# Mutating a nanobody against a Bacteroidota UPF0311 protein

The target was UPF0311 protein SAMN04487902_104264, from Bacteroidota: MKKLLFTALLTALTLNVSAQSYPPKFTPELEFALQLKVTLGEAFGIDNTQHGRRTVIPITGGTFEGPLLKGTIINGGADYQLNTENRTELEAIYCIKTDDGIYIHVRNRGIIANGKDADGKPSFYFRAAPQFEAPADSKYGWLNNALFVCAPEFSSEFKGIVLNVWKVK

The starting binder was a nanobody (VHH): EVQLVESGGGLVQAGGSLGLSCSASGLSFTLSSMGWYRQAPGKQREFVARIEPDGRTDYADTVKGRFTISRDNAKNTVYLQMNSLKPEDTAVYYCSSDFVNEREYWGQGTLVTVSS

Structure prediction before any mutation:
């Protein structure tokens, strides 16, 4: 009883003394999950749709690697971008295959936004949140039960797009 | 079809300034590396400047401090501001595009003549 009372009192005093500020003490963390090196085909566009301009970028292949999985990207998917004034919504739908033969479905939705920052300088924002579907009974089933974030890496050496993916802890 | 169309070339006196622009269509501009090259009479085409999707830039040593590349992603346009021009800057200037290092595209070029 005295230990629980002292622990509760100390916790309450700590909270009462702590400044109310941003960000809160409980802050999500990021853990690196995988990097994808995606090869792309020739883009084509569908102008003036009821939603804006559709730009389709075929996905032709590539590789992925992370601490817990590696393999190849399956030819046949695409990024189905929707282009509006200063904003592109991306939705890449494709599959990957692990080196030990497991297929994983990927739906990567994101935003490319450009414009000007508060100082009037050019700005560029490209972030996405991929969703994975792996066989639940495989060693990759953990992909089904987490949220992920994704950012591009621009490199002059790789012919394609490099995407870095983190698990939100 | 990918098209790159340069404009703004012309005749300028040494020490003067000139601004080039290149309008792009038929590609994903926001994911493209954009650049400028030039070719003087009787010479090979040479690199002038490059700008990446995220705004990072690179310049040939011969133009550093005098030329500035910029891009406007909302207008699908890349610019080359050329200051302190010299007769040796006389060339046809070409806009280039490299979509995530997959395929290079080129414009038809615009002539810049710098008189002494």
């Amino acid at each position: 009883m005295k230990k629980l009372l002292f622990t509760a009192l100390l916790t309450a005093l700590t909270l009462n003394v702590s400044a109310q500020s941003y960000p809160p003490k409980f802050t999500p963390e990021l853990e690196f999950a995988l990097q994808l090196k995606v090869t792309l085909g020739e883009a084509f566009g569908i102008d003036n749709t009821q939603h804006g301009r559709r730009t389709v970028i075929p996905i032709t292949g590539g590789t992925f690697e992370g601490p817990l999985l590696k393999g190849t990207i399956i030819n046949g998917g695409a990024d189905y971008q929707l282009n509006t004034e200063n904003r592109t919504e991306l939705e890449a739908i494709y599959c990957i295959k692990t080196d030990d033969g497991i297929y994983i479905h990927v739906r990567n939705r994101g935003i490319i936004a450009n414009g000007k920052d508060a100082d009037g300088k050019p700005s560029f924002y490209f972030r996405a949140a991929p969703q994975f579907e792996a066989p639940a009974d495989s060693k990759y089933g953990w992909l089904n039960n987490a949220l992920f974030v994704c950012a591009p890496e621009f490199s002059s050496e790789f012919k394609g797009i490099v995407l870095n993916v983190w698990k939100v802890k | 079809e990918v098209q790159l169309v340069e404009s703004g070339g012309g005749l300028v006196q040494a020490g003067g300034s000139l601004g080039l622009s290149c309008s792009a269509s038929g590609l994903s501009f926001t994911l493209s590396s954009m650049g400028w090259y030039r070719q003087a009479p009787g010479k090979q085409r040479e690199f002038v400047a490059r700008i990446e999707p995220d705004g990072r830039t690179d310049y040939a040593d011969t133009v550093k401090g005098r030329f500035t590349i910029s891009r406007d992603n909302a207008k699908n346009t890349v610019y080359l501001q050329m200051n302190s021009l010299k007769p040796e800057d006389t060339a046809v200037y070409y806009c280039s595009s490299d979509f995530v290092n997959e395929r290079e595209y080129w414009g038809q070029g615009t002539l810049v003549t710098v008189s002494s």

The site combined hydrophobic residues on the target's strands, including Leu40, Ile57, Ile112, Phe124 and Phe126, with a loop carrying Phe154, Ser155, Lys159 and Gly160. The nanobody's first two binding loops, CDR1 and CDR2, met the phenylalanines, while CDR3 lay against Leu40, Ile57 and the loop. Numbering is sequential along each chain and follows no antibody scheme.

Every structure here was predicted, and every change in binding was computed from those structures rather than measured. Each step mutated the best design so far, called the template, and was compared with it.

## Step 1: P53L + F99T

Binder Pro53 in CDR2 rested against target Phe124 and Phe154, and binder Phe99 in CDR3 against target Leu40 and Ile57. With both replaced, predicted affinity was about the same, and the template stayed. Neither new side chain could be placed reliably, so contacts do not explain the result.

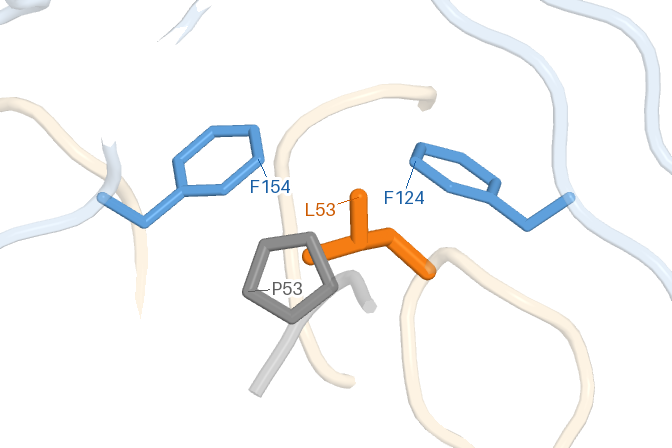
P53L beside target Phe124 and Phe154, with the old side chain in gray, the new one in orange and target residues in blue. Only one of the repeated predictions is pictured each time, with dashes for its possible hydrogen bonds; the description keeps to bonds found in a majority of the models.

## Step 2: T30S

Thr30 in CDR1 grazed target Ile112, Asn114 and Phe124. The mutation was computed to be neutral and was not kept. Serine made the same light contacts, suggesting that threonine's extra methyl group contributed little.

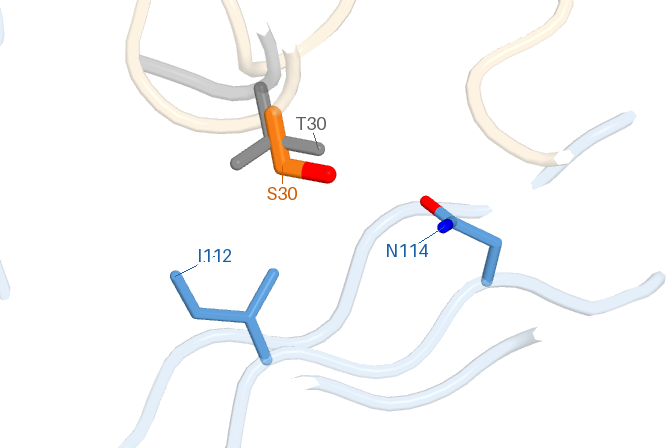
T30S with target Ile112 and Asn114.

## Step 3: L31R + D54T + E102D

Binder Leu31 sat against target Ile112, Phe126 and Phe154. Binder Asp54 brushed target Phe124, and binder Glu102 lay against target Lys159.

Predicted affinity was lower, and the trio was dropped. The variant's pose was uncertain. Putting a charged arginine among hydrophobic side chains is a plausible cause, but the other two mutations may share the blame.

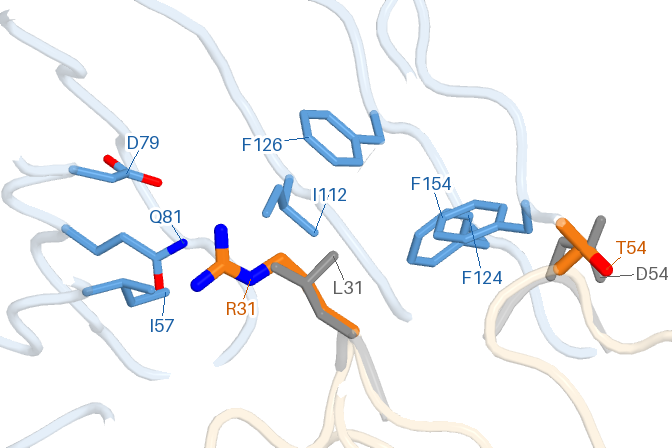
L31R and D54T laid onto the earlier design's pose, with target residues including Ile112, Phe124, Phe126 and Phe154.

## Step 4: F99Y

This mutation added a hydroxyl to the binder ring that touched target Leu40 and Ile57. It left predicted affinity essentially unchanged, so phenylalanine remained. Tyrosine may preserve the aromatic contact, though the model gave no dependable placement to check.

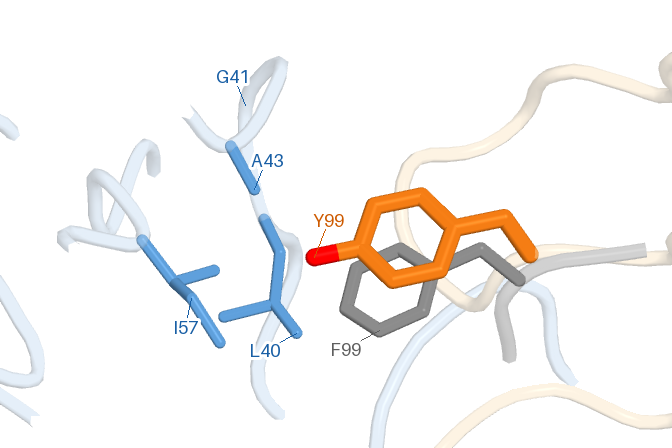
F99Y with target Leu40, Gly41, Ala43 and Ile57.

## Step 5: T30A + V100G

Binder Thr30 lightly touched target Ile112, Asn114 and Phe124. Val100 in CDR3 lay against target Gly160, their backbones joined by a hydrogen bond.

Trimming both side chains was computed to be roughly neutral, and the template held. The new geometry was unclear. A backbone hydrogen bond needs no particular side chain, which might explain why glycine was tolerated.

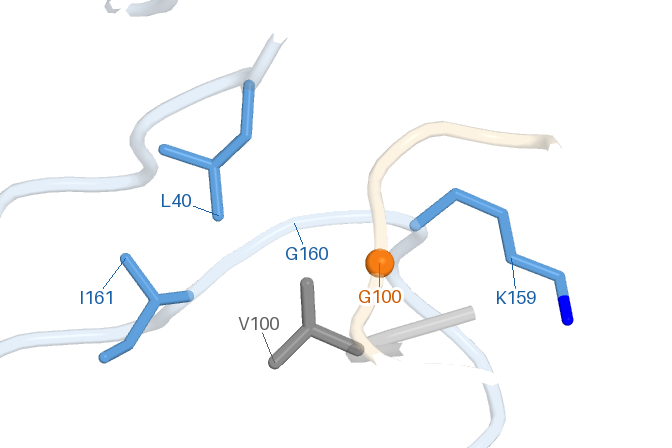
V100G with target Leu40, Lys159, Gly160 and Ile161.

## Step 6: D54N

Asp54 in CDR2 only just reached target Phe124. Predicted affinity hardly moved with asparagine, which was not carried forward. The uncharged amide settled more closely against that ring, but the closer contact brought no evident benefit.

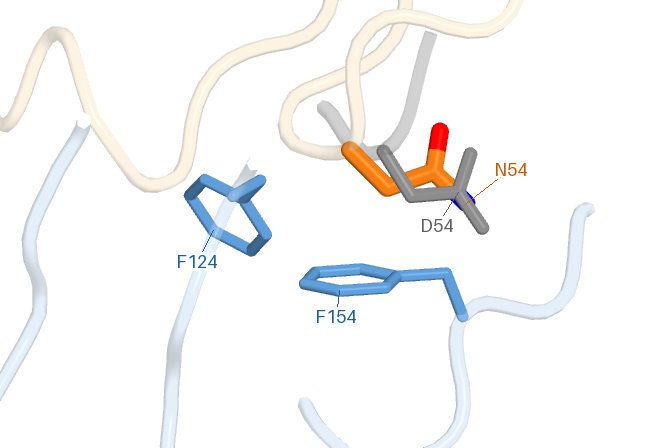
D54N with target Phe124 and Phe154.

## Step 7: S28T

Ser28 in CDR1 made glancing contact with target Ile57 and Gln81. The mutation was computed to be favorable, and this variant became the template.

Thr28 itself only brushed target Ala43 and Ile57, but neighboring binder Leu27 now lay against target Phe44 and Gly45. Threonine branches close to the backbone and restricts its shape, so it may have helped by positioning the loop.

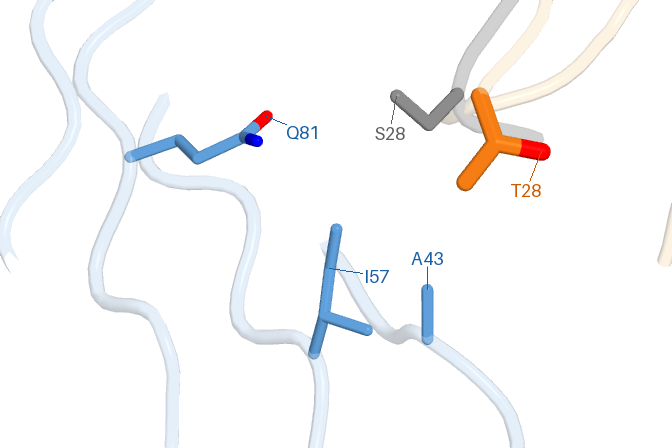
S28T with target Ala43, Ile57 and Gln81.

## Step 8: F99D

Binder Phe99, still against target Leu40 and Ile57, became aspartate. Predicted affinity was far lower, and the mutation was rejected.

No reliable pose emerged. Tyrosine had been tolerated here, as had the smaller threonine alongside P53L, so losing the ring seems an incomplete explanation. The likelier problem was charge: a carboxylate gives up water at a hydrophobic surface and gets little in return.

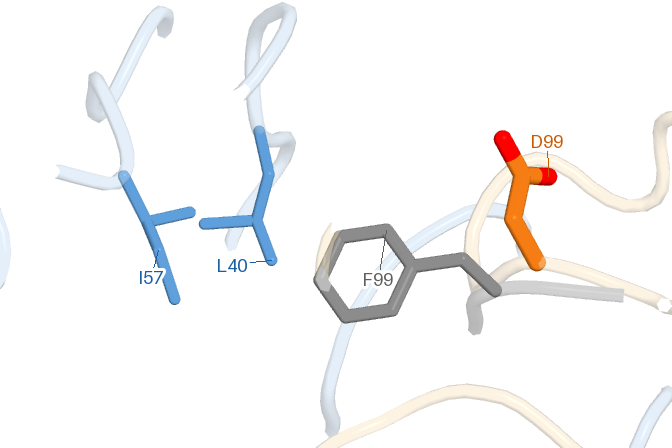
F99D with target Leu40 and Ile57.

## Step 9: F29Y + T57P + V100L

Binder Phe29 and Thr57 had no consistent contact with the target, while binder Val100 touched target Gly160 and bonded to its backbone. Together the mutations gave higher predicted affinity, and all three entered the template.

Tyr29 and Pro57 still made no steady contact. Leu100 kept the backbone bond and also reached target Phe154. A longer hydrophobic side chain meeting that ring is the most visible explanation, although the other mutations could have helped shape their loops.

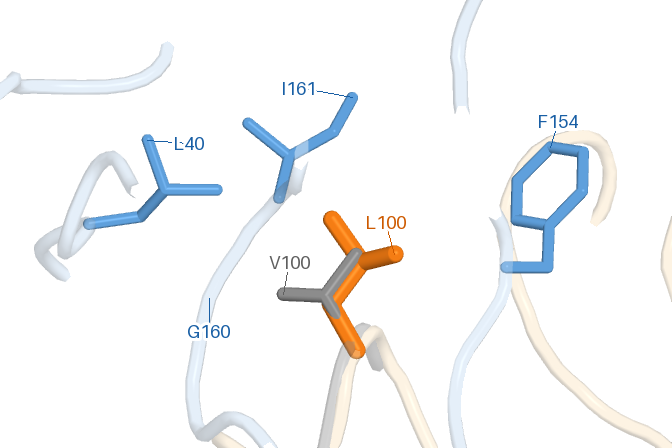
V100L with target Leu40, Phe154, Gly160 and Ile161.

## Step 10: L31I

Leu31 in CDR1 contacted target Ile112, Phe126 and Phe154. Swapping it for its isomer was computed to make little difference, so leucine stayed.

Ile31 retained only Phe126 from that group. Elsewhere, binder Glu52 gained contact with target Phe154 and a hydrogen bond to Ser155, while binder Asn101 lost its hold on target Ser155 and Ser156. The gains and losses may have cancelled.

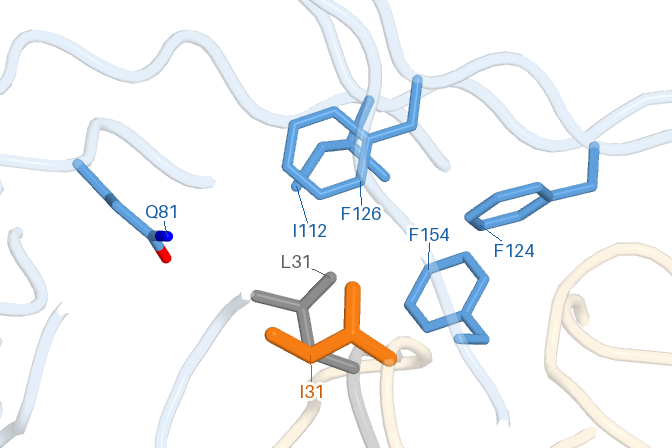
L31I with target Gln81, Ile112, Phe124, Phe126 and Phe154.

## Step 11: E52M + E102G

Glu52 in CDR2 skimmed target Phe154. In this template, Glu102 in CDR3 touched target Leu40, Lys159 and Gly160 and hydrogen-bonded to the Leu40 backbone. The pair was computed to be favorable and was carried forward.

Met52 lay against target Phe154 and Ser155, whereas Gly102 kept only faint contact with target Lys159. CDR3 also rearranged its contacts: Leu100 and Asn101 took over target Leu40 from Phe99, and Asn101 traded hydrogen bonds to the backbone of target Ser155 and Ser156 for bonding to that of Gly41.

Methionine probably suited an aromatic neighbor better than glutamate did, and glycine may have let CDR3 resettle. Neither mutation was tested alone.

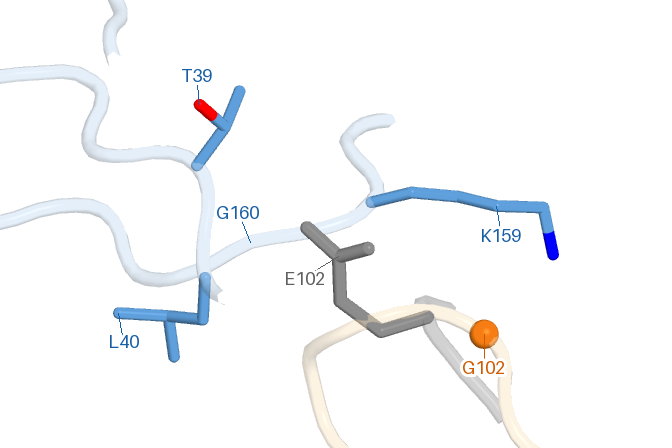
E102G with target Thr39, Leu40, Lys159 and Gly160.

## Step 12: D98Q

Asp98 in CDR3 made only marginal contact with target Lys159. With glutamine there, predicted affinity was higher, and the template was updated.

Gln98 hydrogen-bonded to that lysine. Binder Phe99 gained contact with target Ala43 and binder Asn101 with target Gly41, while binder Leu100 eased away from target Gly160 but kept their backbone bond. Glutamine's extra reach apparently mattered more than aspartate's complementary charge.

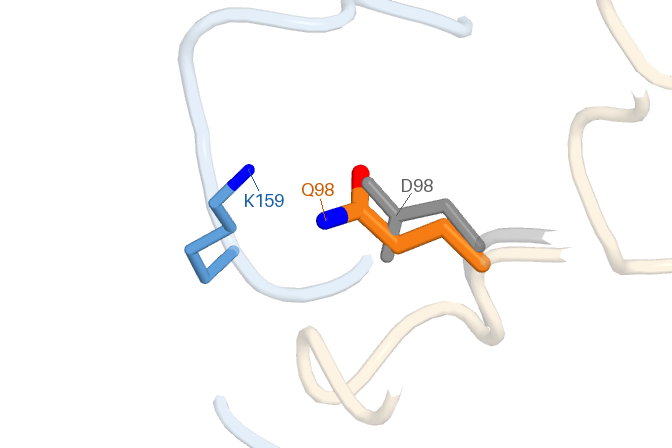
D98Q with target Lys159.

## Step 13: T30S + D58N

Binder Thr30 still grazed target Ile112, Asn114 and Phe124, and binder Asp58 had no regular partner on the target. Predicted affinity stayed about level, and neither mutation was adopted. Ser30 brushed target Asn114 and Phe124, and Asn58 found no steady contact, consistent with both positions being peripheral.

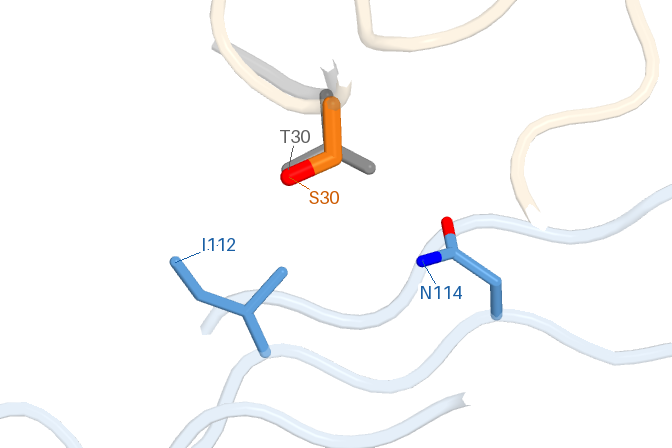
T30S with target Ile112 and Asn114.

## Step 14: T30S

Binder Thr30, at the fringe of target Ile112, Asn114 and Phe124, was now mutated alone. The change was computed to be neutral, leaving the template as it was. Serine stayed lightly in touch with the latter two residues, and binder Phe99 lost contact with target Ala43 at no apparent cost.

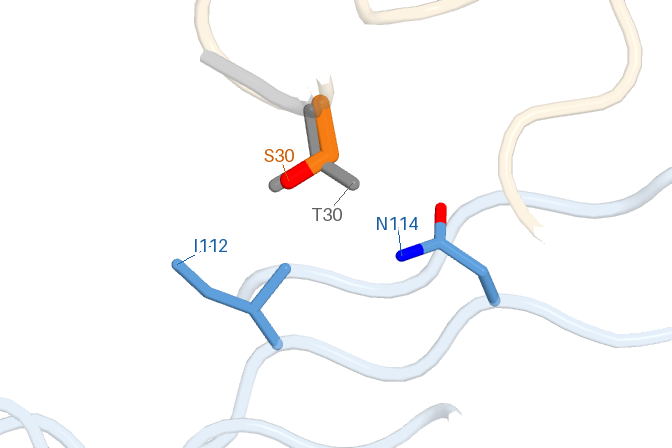
T30S beside target Ile112 and Asn114.

## Step 15: P53L

Pro53 in CDR2 sat against target Phe124 and Phe154. Leucine was computed to be strongly unfavorable and was discarded.

Leu53 still touched both rings, but binder Leu31 lost target Ile112 and Phe154, and binder Met52 lost target Ser155. Compact, rigid proline may have allowed those neighbors to sit close. The same mutation had been tolerated in step 1, alongside F99T and before Met52 was present, so its cost seems to depend on the surrounding sequence.

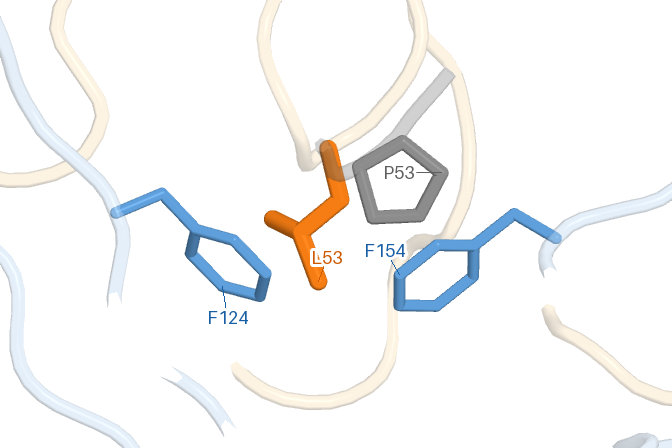
P53L with target Phe124 and Phe154.

## The final design

The best design was the template from step 12: EVQLVESGGGLVQAGGSLGLSCSASGLTYTLSSMGWYRQAPGKQREFVARIMPDGRPDYADTVKGRFTISRDNAKNTVYLQMNSLKPEDTAVYYCSSQFLNGREYWGQGTLVTVSS

It carried S28T + F29Y + E52M + T57P + D98Q + V100L + E102G. Its predicted affinity was far higher than the starting nanobody's, and its interface was modelled with confidence. Unmutated binder residues also made polar contacts: Arg56 hydrogen-bonded to the backbone of target Phe154, framework Asn73 bonded to target Asn114, and Arg103 formed a salt bridge with target Glu42.

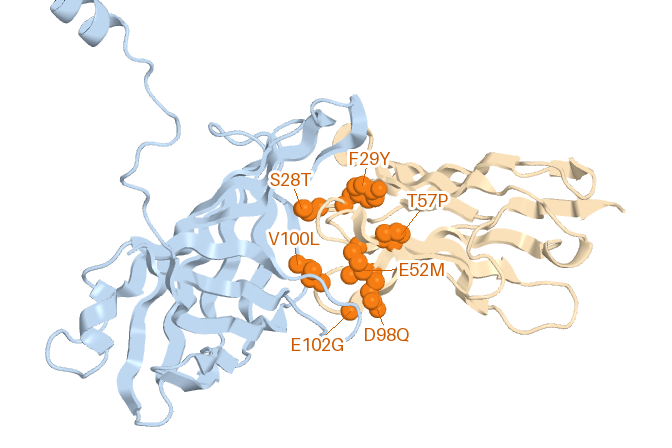
The final complex, with the target in pale blue, the binder in pale orange and side chains that differ from the start as orange spheres.

## What this target wants from a binder

The predictions favored hydrophobic cover over target Ile112, Phe124, Phe126 and Phe154, supplied by binder Leu31, Met52 and Pro53. Isoleucine also served at position 31. Threonine was preferred to serine at binder position 28, while positions 30, 54 and 58 were indifferent to conservative changes.

In CDR3, the favored design had glutamine at 98 to reach target Lys159 and an uncharged residue at 99, phenylalanine or perhaps tyrosine, beside target Ile57. Binder Leu100 combined a backbone bond to target Gly160 with hydrophobic contact to Leu40, Phe154 and Ile161. Binder Asn101, followed by a flexible glycine, bonded to the backbone of target Gly41.

The predictions argued against aspartate at binder position 99, leucine at 53 in the final setting and, less certainly, arginine at 31. Overall, they favored keeping charge off the target's hydrophobic patches and giving polar side chains enough reach to meet their partners.